# Side-chain changes in a minibinder against a cupin type-2 domain protein

A surface rich in charged side chains and glycine-containing loops is awkward to bind. Water already satisfies its polar groups, and a binder must make up for whatever hydration it displaces. This site on a cupin type-2 domain-containing protein poses that problem to a helical minibinder of 76 residues. All structures and effects on binding described here come from computation, not experiment.

Target sequence: MKKVHENDLEWRNGDSGVKYLMRGPSIDWGLILLKPGEMMGAKAHGHNIIDETFYFMEGDGVMIIDDKEYPAPQGSVFLCEPKEMHNIRNGSDKDLKIVFIKGDYQPDDKI

Starting binder: GLPEKYSLEEVEKIALENIDKLREVYRKVKGAPPKLVQMDLADAYYDIAEKNGMSEERISSANVIKALKRIAGKLQ

Folding the sequences together gives this model.
Amino acid sequence: MKKVHENDLEWRNGDSGVKYLMRGPSIDWGLILLKPGEMMGAKAHGHNIIDETFYFMEGDGVMIIDDKEYPAPQGSVFLCEPKEMHNIRNGSDKDLKIVFIKGDYQPDDKI
Amino acid sequence: GLPEKYSLEEVEKIALENIDKLREVYRKVKGAPPKLVQMDLADAYYDIAEKNGMSEERISSANVIKALKRIAGKLQ
Repeated sequence: MKKVHENDLEWRNGDSGVKYLMRGPSIDWGLILLKPGEMMGAKAHGHNIIDETFYFMEGDGVMIIDDKEYPAPQGSVFLCEPKEMHNIRNGSDKDLKIVFIKGDYQPDDKI
Repeated sequence: GLPEKYSLEEVEKIALENIDKLREVYRKVKGAPPKLVQMDLADAYYDIAEKNGMSEERISSANVIKALKRIAGKLQ
């Protein structure tokens, strides 16, 4: 069993950006914090093999998938499939906090 | 207790040893607003750190940002 508190970990961009909370064995996941006007990255990102899920936990944002923009009000969930290129923009005047989850589904593993 | 953080010098050393990878990322994003360039470079640093066996909980994000600023002239 492993335990962490999010406040013991640091945002990669100092006061914003990515914060991994748990890494492996089956999934990597954490938080993204975007200040007003920020984007997740300078360019869209993607994965060749894994899915990535984004849950817009606090605030309102814009999900960008293959250069198409989708409104992402609080509570929105997006699954980015392999090879889909994604970015996120905070076009609001409030902080945007997102949960991201990377991983492979393992069928028949339930016990 | 909390794990002891890598020093700025230790963080910078890993960046310099892997500078070709950081240059590759920089080339793709140069011209974007500075904070976005910093985000992409910081994320690349953490990928490098993982491959070099560094423990993420020991990495100070402030030191990553400082190290990247110190080597910025070598990214051109």

Each mutant is made from the running best and compared with it. Residues belong to the binder unless marked as the target's.

## 1. K5R, Y46F

With K5R and Y46F, predicted affinity is essentially unchanged. In a loop, Arg5 keeps the lysine's salt bridge to target Glu10. On helix 2, Phe46 rests against target Arg12 as the tyrosine does, suggesting that the hydroxyl adds little. The starting design remains the running best.

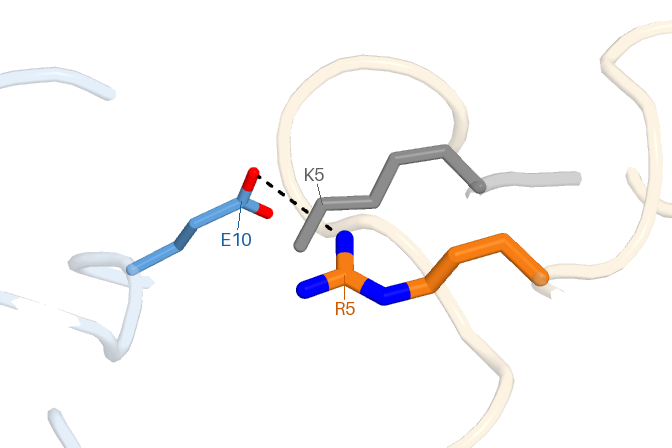
K5R beside target Glu10, with the old side chain gray, the new one orange and the target blue. These views use one predicted model apiece and draw its polar contacts as dashes; some don't hold up in repeat predictions, and the text doesn't count them.

## 2. K35N, D43N

Predicted affinity increases with K35N and D43N, both on helix 2. Asn35 gives up the lysine's salt bridges to target Asp15 and Glu38 and only grazes target Asn13 and Glu38. Asn43 hydrogen-bonds to target Arg12, which the aspartate scarcely reaches. Exposed salt bridges may barely repay the cost of shedding water, though neither change is tested alone. Both are carried forward.

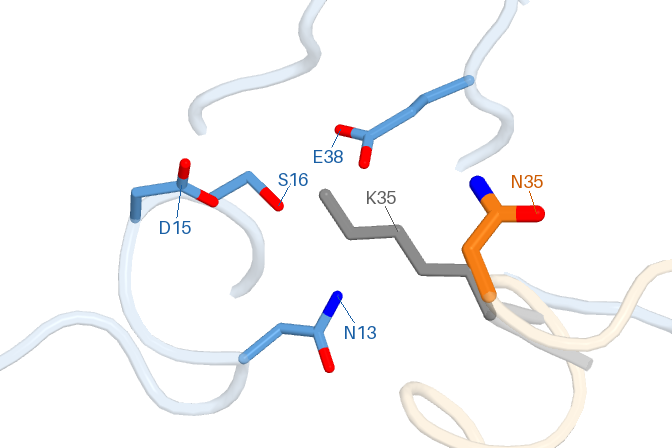
K35N near target Asn13, Asp15, Ser16 and Glu38.

## 3. L2A, V29Y, Y46F, E50V

Combining L2A, V29Y, Y46F and E50V decreases predicted affinity. On helix 1, Tyr29 reaches target Lys43 as well as target Ala42, and Phe46 still meets target Arg12. However, Ala2 loses the leucine's contact with target Asp8, and Val50 cannot replace the glutamate's salt bridge to target Arg23. These losses may outweigh the added packing, and the mutant is dropped.

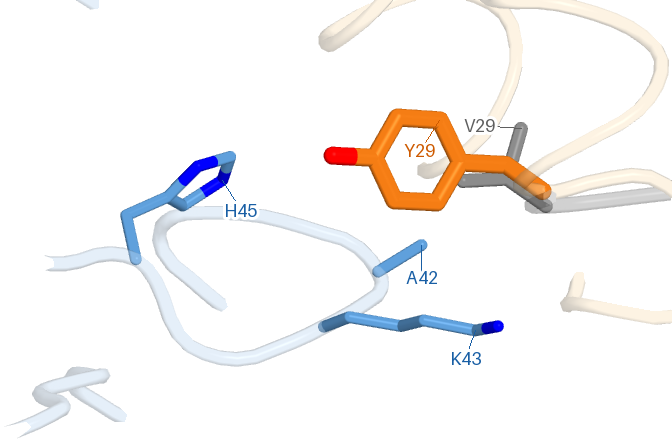
V29Y beside target Ala42, Lys43 and His45.

## 4. Q38M, Y46I

Q38M and Y46I bring a large decrease in predicted affinity and are not kept. In the running best, Gln38 hydrogen-bonds to target Asn13 and Tyr46 lies against target Arg12. Methionine lacks the amide and isoleucine the flat ring. Either loss could matter, but the mutant cannot be placed reliably on the target, so its contacts are unknown.

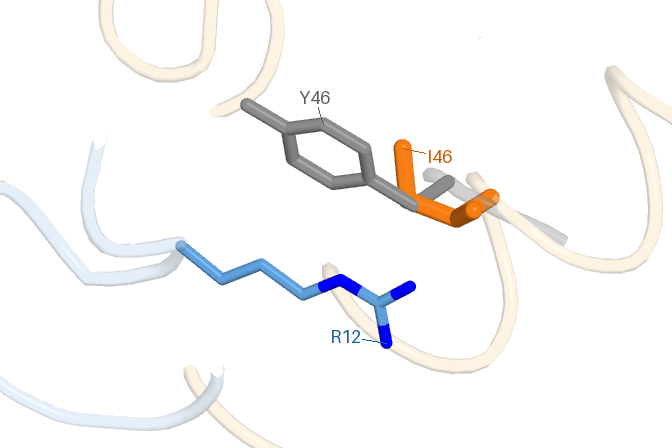
Y46I with target Arg12.

## 5. N35V, A42V, N43D, K51A

Predicted affinity holds about level under N35V, A42V, N43D and K51A, all on helix 2. Val42 meets target Arg12 more fully than alanine does, while Asp43 trades the hydrogen bond to that arginine for a salt bridge to target Lys110. Position 35 stays marginal, position 51 stays off the interface, and Leu2 loses target Asp8. Gains and losses may cancel, and the running best stands.

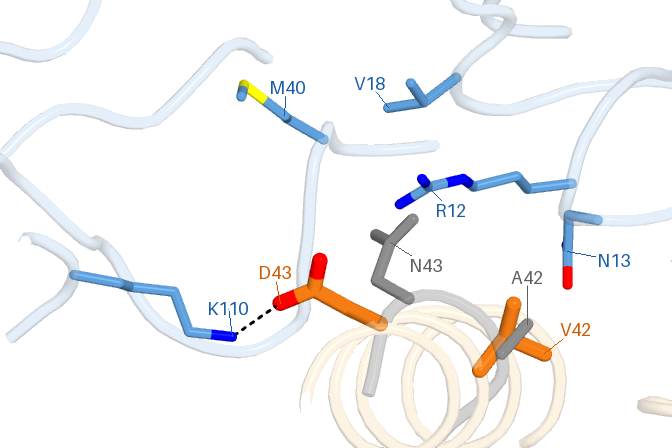
N43D and A42V among target Arg12, Asn13, Val18, Met40 and Lys110.

## 6. N35H, M39Y, E50D, I65Y

With N35H, M39Y, E50D and I65Y, predicted affinity decreases sharply, and no dependable bound arrangement emerges. Beforehand, Met39 on helix 2 and Ile65 on helix 3 both touch target Asn13. Tyrosines might crowd that loop, and the shorter Asp50 might fall short of target Arg23, but these are conjectures. All four changes are discarded.

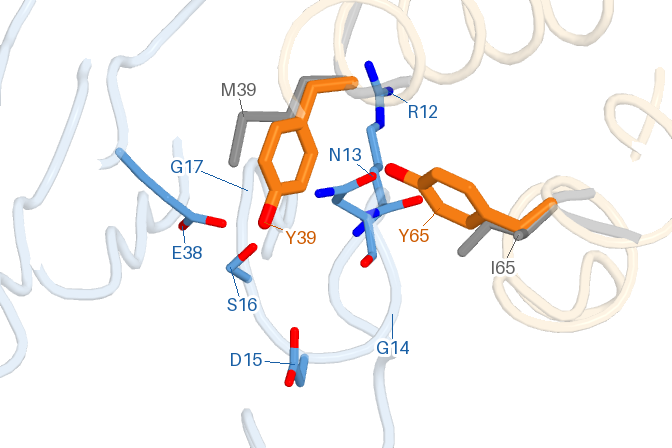
M39Y and I65Y, laid onto the earlier design's pose, near target Arg12 through Gly17 and Glu38.

## 7. A42D, S60H

A42D and S60H leave predicted affinity much as it is. The loop residue His60 forms a hydrogen bond to target Glu10, which serine only brushes. Asp42 remains at the fringe of target Arg12 despite their opposite charges. Lys5 loses its salt bridge to target Glu10 and Gln38 its hydrogen bond to target Asn13, perhaps offsetting the gain. Neither change is retained.

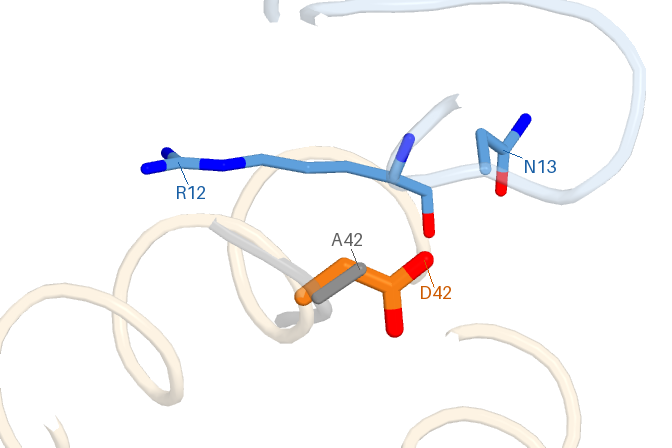
A42D near target Arg12 and Asn13.

## 8. K28W, N35H, N43V, I59Y

A steep decrease in predicted affinity follows K28W, N35H, N43V and I59Y. Rings replace three side chains that hardly meet the target, and valine cannot make the hydrogen bond from Asn43 to target Arg12. The modelled complex is too uncertain to show which change is responsible. Mutant 2 remains the running best.

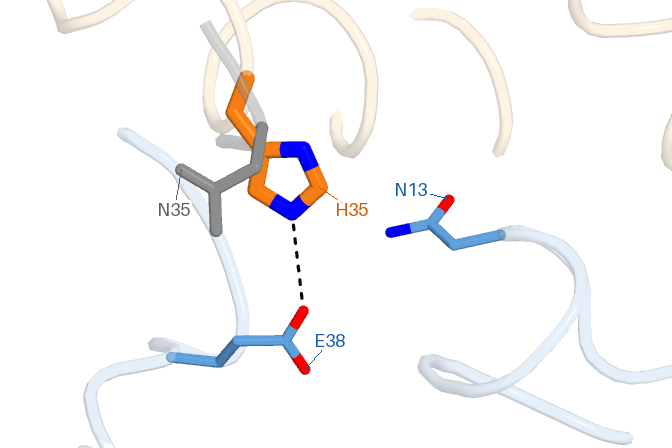
N35H with target Asn13 and Glu38.

## 9. K28E, V37I, A42V, E56D

K28E, V37I, A42V and E56D together increase predicted affinity. On helix 1, Glu28 replaces a like charge near target Lys43 with a salt bridge. Val42 adds packing against target Arg12, and the shorter loop residue Asp56 preserves salt bridges to target Arg12 and Arg23. Ile37 has no lasting target contact. The charge reversal is a plausible contributor, though it is not isolated. This becomes the running best, even with Glu50 now close to the like charge of target Asp28.

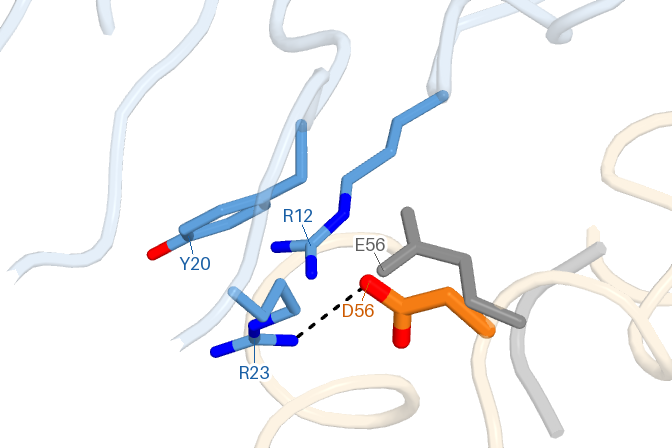
E56D beside target Arg12, Tyr20 and Arg23.

## 10. M39A, D56E

Predicted affinity decreases with M39A and D56E. Met39 lies against target Asn13 and Glu38, whereas alanine only skims target Asn13 and Met40. Glu56 pairs with the same target arginines as Asp56, so lost methionine packing seems the likelier cause. The changes are not kept.

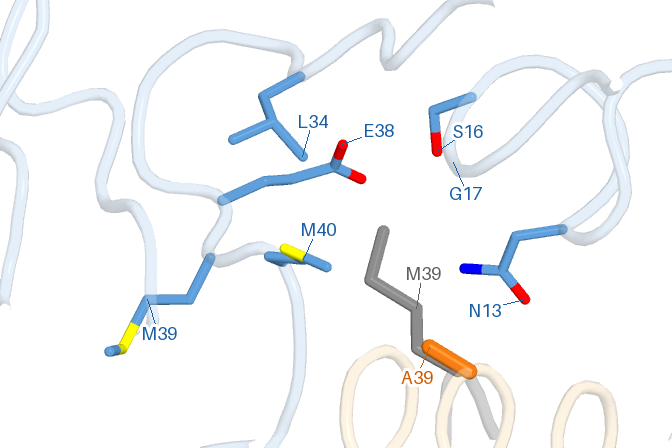
M39A amid target residues including Asn13, Gly17, Glu38 and Met40.

## 11. L2K, Y46D

L2K and Y46D make little difference to predicted affinity. Lys2 gains a salt bridge to target Asp8. Asp46 keeps contact with target Arg12, reaches target Tyr20 and pairs its charge with target Arg12 and Arg23. Ser61, however, loses a hydrogen bond to target Glu10. The new ion pairs may only just cover that loss and their own desolvation. Mutant 9 stays the running best.

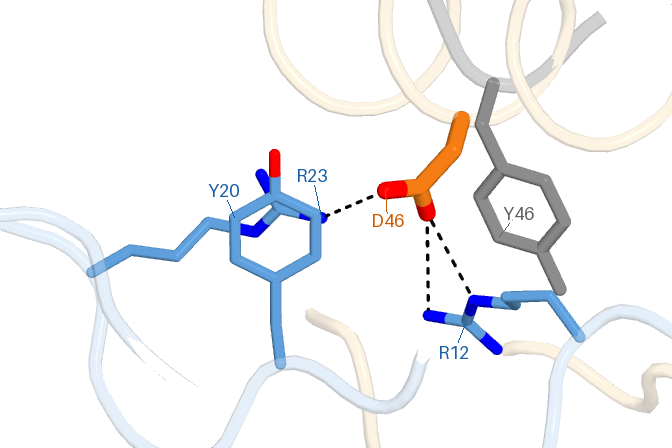
Y46D beside target Arg12, Tyr20 and Arg23.

## 12. V29L, L36V

The pair V29L and L36V decreases predicted affinity. Leu29 keeps the valine's contact with target Ala42 but loses target Lys43. Leu36 covers target Met39 and Ala42, while the shorter Val36 hardly reaches the latter. The salt bridge from Glu50 to target Arg23 also disappears. Shape appears to matter along this target loop even among similar hydrophobic residues, and the mutant is set aside.

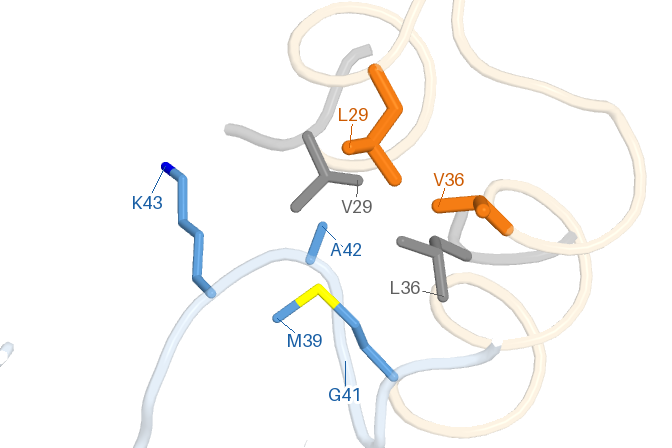
V29L and L36V along target Met39, Gly41, Ala42 and Lys43.

## 13. Y46E, D56L

With Y46E and D56L, predicted affinity decreases. Glu46 takes up salt bridges to target Arg12 and Arg23 as Leu56 surrenders them. Glu50 also loses target Arg23, and Ser61 loses its hydrogen bond to the backbone of target Trp11. An acid at position 46 apparently cannot replace the existing polar network, and neither change goes forward.

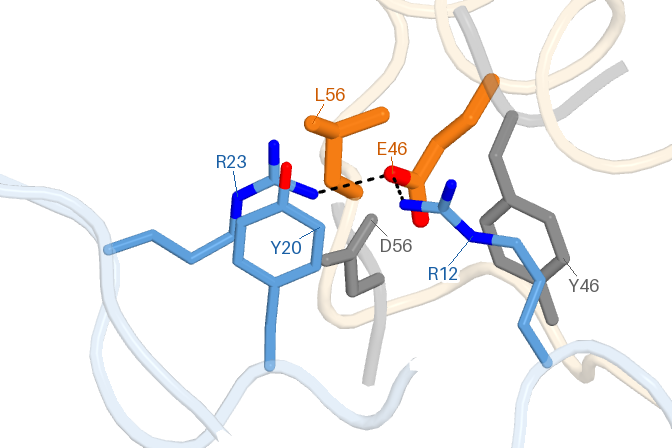
Y46E and D56L around target Arg12, Tyr20 and Arg23.

## 14. M39L, E50L

M39L and E50L decrease predicted affinity greatly. Branched Leu39 retains contact with target Asn13 but not target Glu38. Leu50 forfeits the salt bridge to target Arg23, and any relief of repulsion from target Asp28 seems insufficient to compensate. The two changes' shares cannot be separated, and the running best is unchanged.

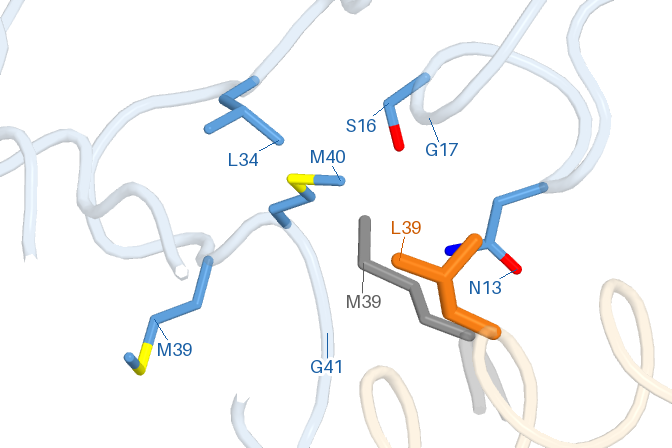
M39L amid target residues including Asn13, Gly17, Leu34 and Met40.

## 15. E28W, A49L

With E28W and A49L, predicted affinity increases. Trp28 exchanges the salt bridge to target Lys43 for packing against target Lys43 and His45, where a broad ring may bury more surface. Leu49 makes no steady target contact, though an indirect effect is possible. Elsewhere, Leu2 gains target Asp8, Leu36 target Glu38, and Met39 target Gly17. Both changes are carried forward. Trp28 also occurs in mutant 8, whose decrease may therefore stem from its other changes or its different background.

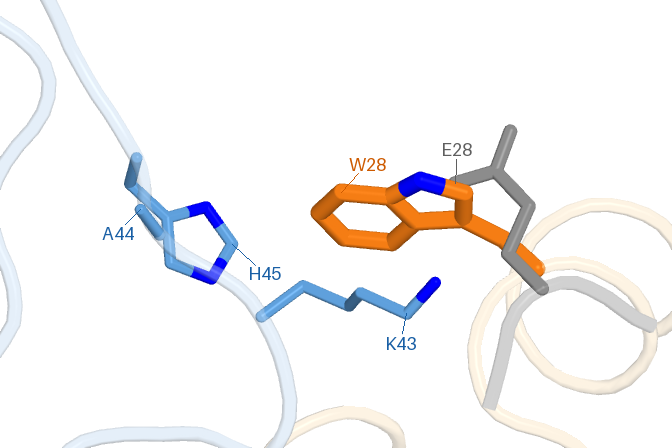
E28W beside target Lys43, Ala44 and His45.

## 16. M39I, Y45L

Predicted affinity decreases with M39I and Y45L. Ile39 makes only glancing contacts, whereas methionine fits against target Asn13, Gly17 and Glu38. Trp28 and Asp40 both lose target His45, and Leu36 loses target Glu38. Position 45 is off the interface before and after, so a poor fit of the branched isoleucine is the more direct explanation, though unproven. The mutant is dropped.

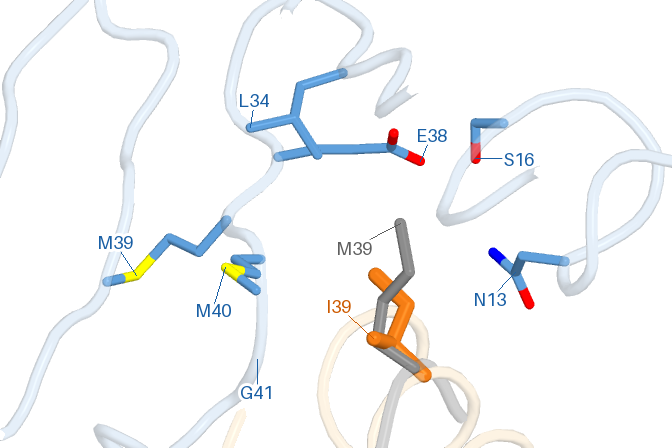
M39I amid target residues including Asn13, Glu38, Met39, Met40 and Gly41.

## The resulting design and what the target favors

Mutant 15 is the best overall, with much higher predicted affinity than the start and a confidently modelled interface. It carries K28W, K35N, V37I, A42V, D43N, A49L and E56D.

Final binder: GLPEKYSLEEVEKIALENIDKLREVYRWVKGAPPNLIQMDLVNAYYDILEKNGMSDERISSANVIKALKRIAGKLQ

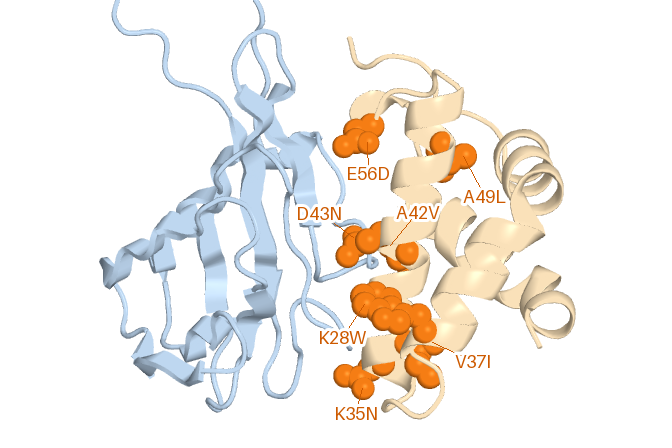
The whole final complex, with the target pale blue, the binder pale orange and side chains that differ from the start as orange spheres.

Along the target's loops, the predictions favor well-fitted packing: a broad aromatic at binder position 28, valine at 29, leucine at 36 and flexible, unbranched methionine at 39. Around these, Asp40 hydrogen-bonds to target His45 and the backbone of target Ala42, while Gln38 and Ile65 meet target Asn13. Neutral asparagines at 35 and 43 are favored as a pair over the original charges.

At the charged patch, the predictions favor glutamate at 50 for target Arg23 and an acid at 56 for target Arg12. Val42 and Tyr46 also lie against that arginine, although position 46 can tolerate phenylalanine or aspartate. Small, polar Ser61 bonds to target Glu10 and the backbone of target Trp11.

The changes to avoid are replacing Met39, removing the acids at 50 or 56, shortening Leu36 and adding several bulky rings at once. Each accompanies lower predicted affinity, though always alongside other changes. Extra salt bridges do not reliably increase predicted affinity, so the predictions favor keeping the existing pairings with the target's arginines while improving the fit against its loops.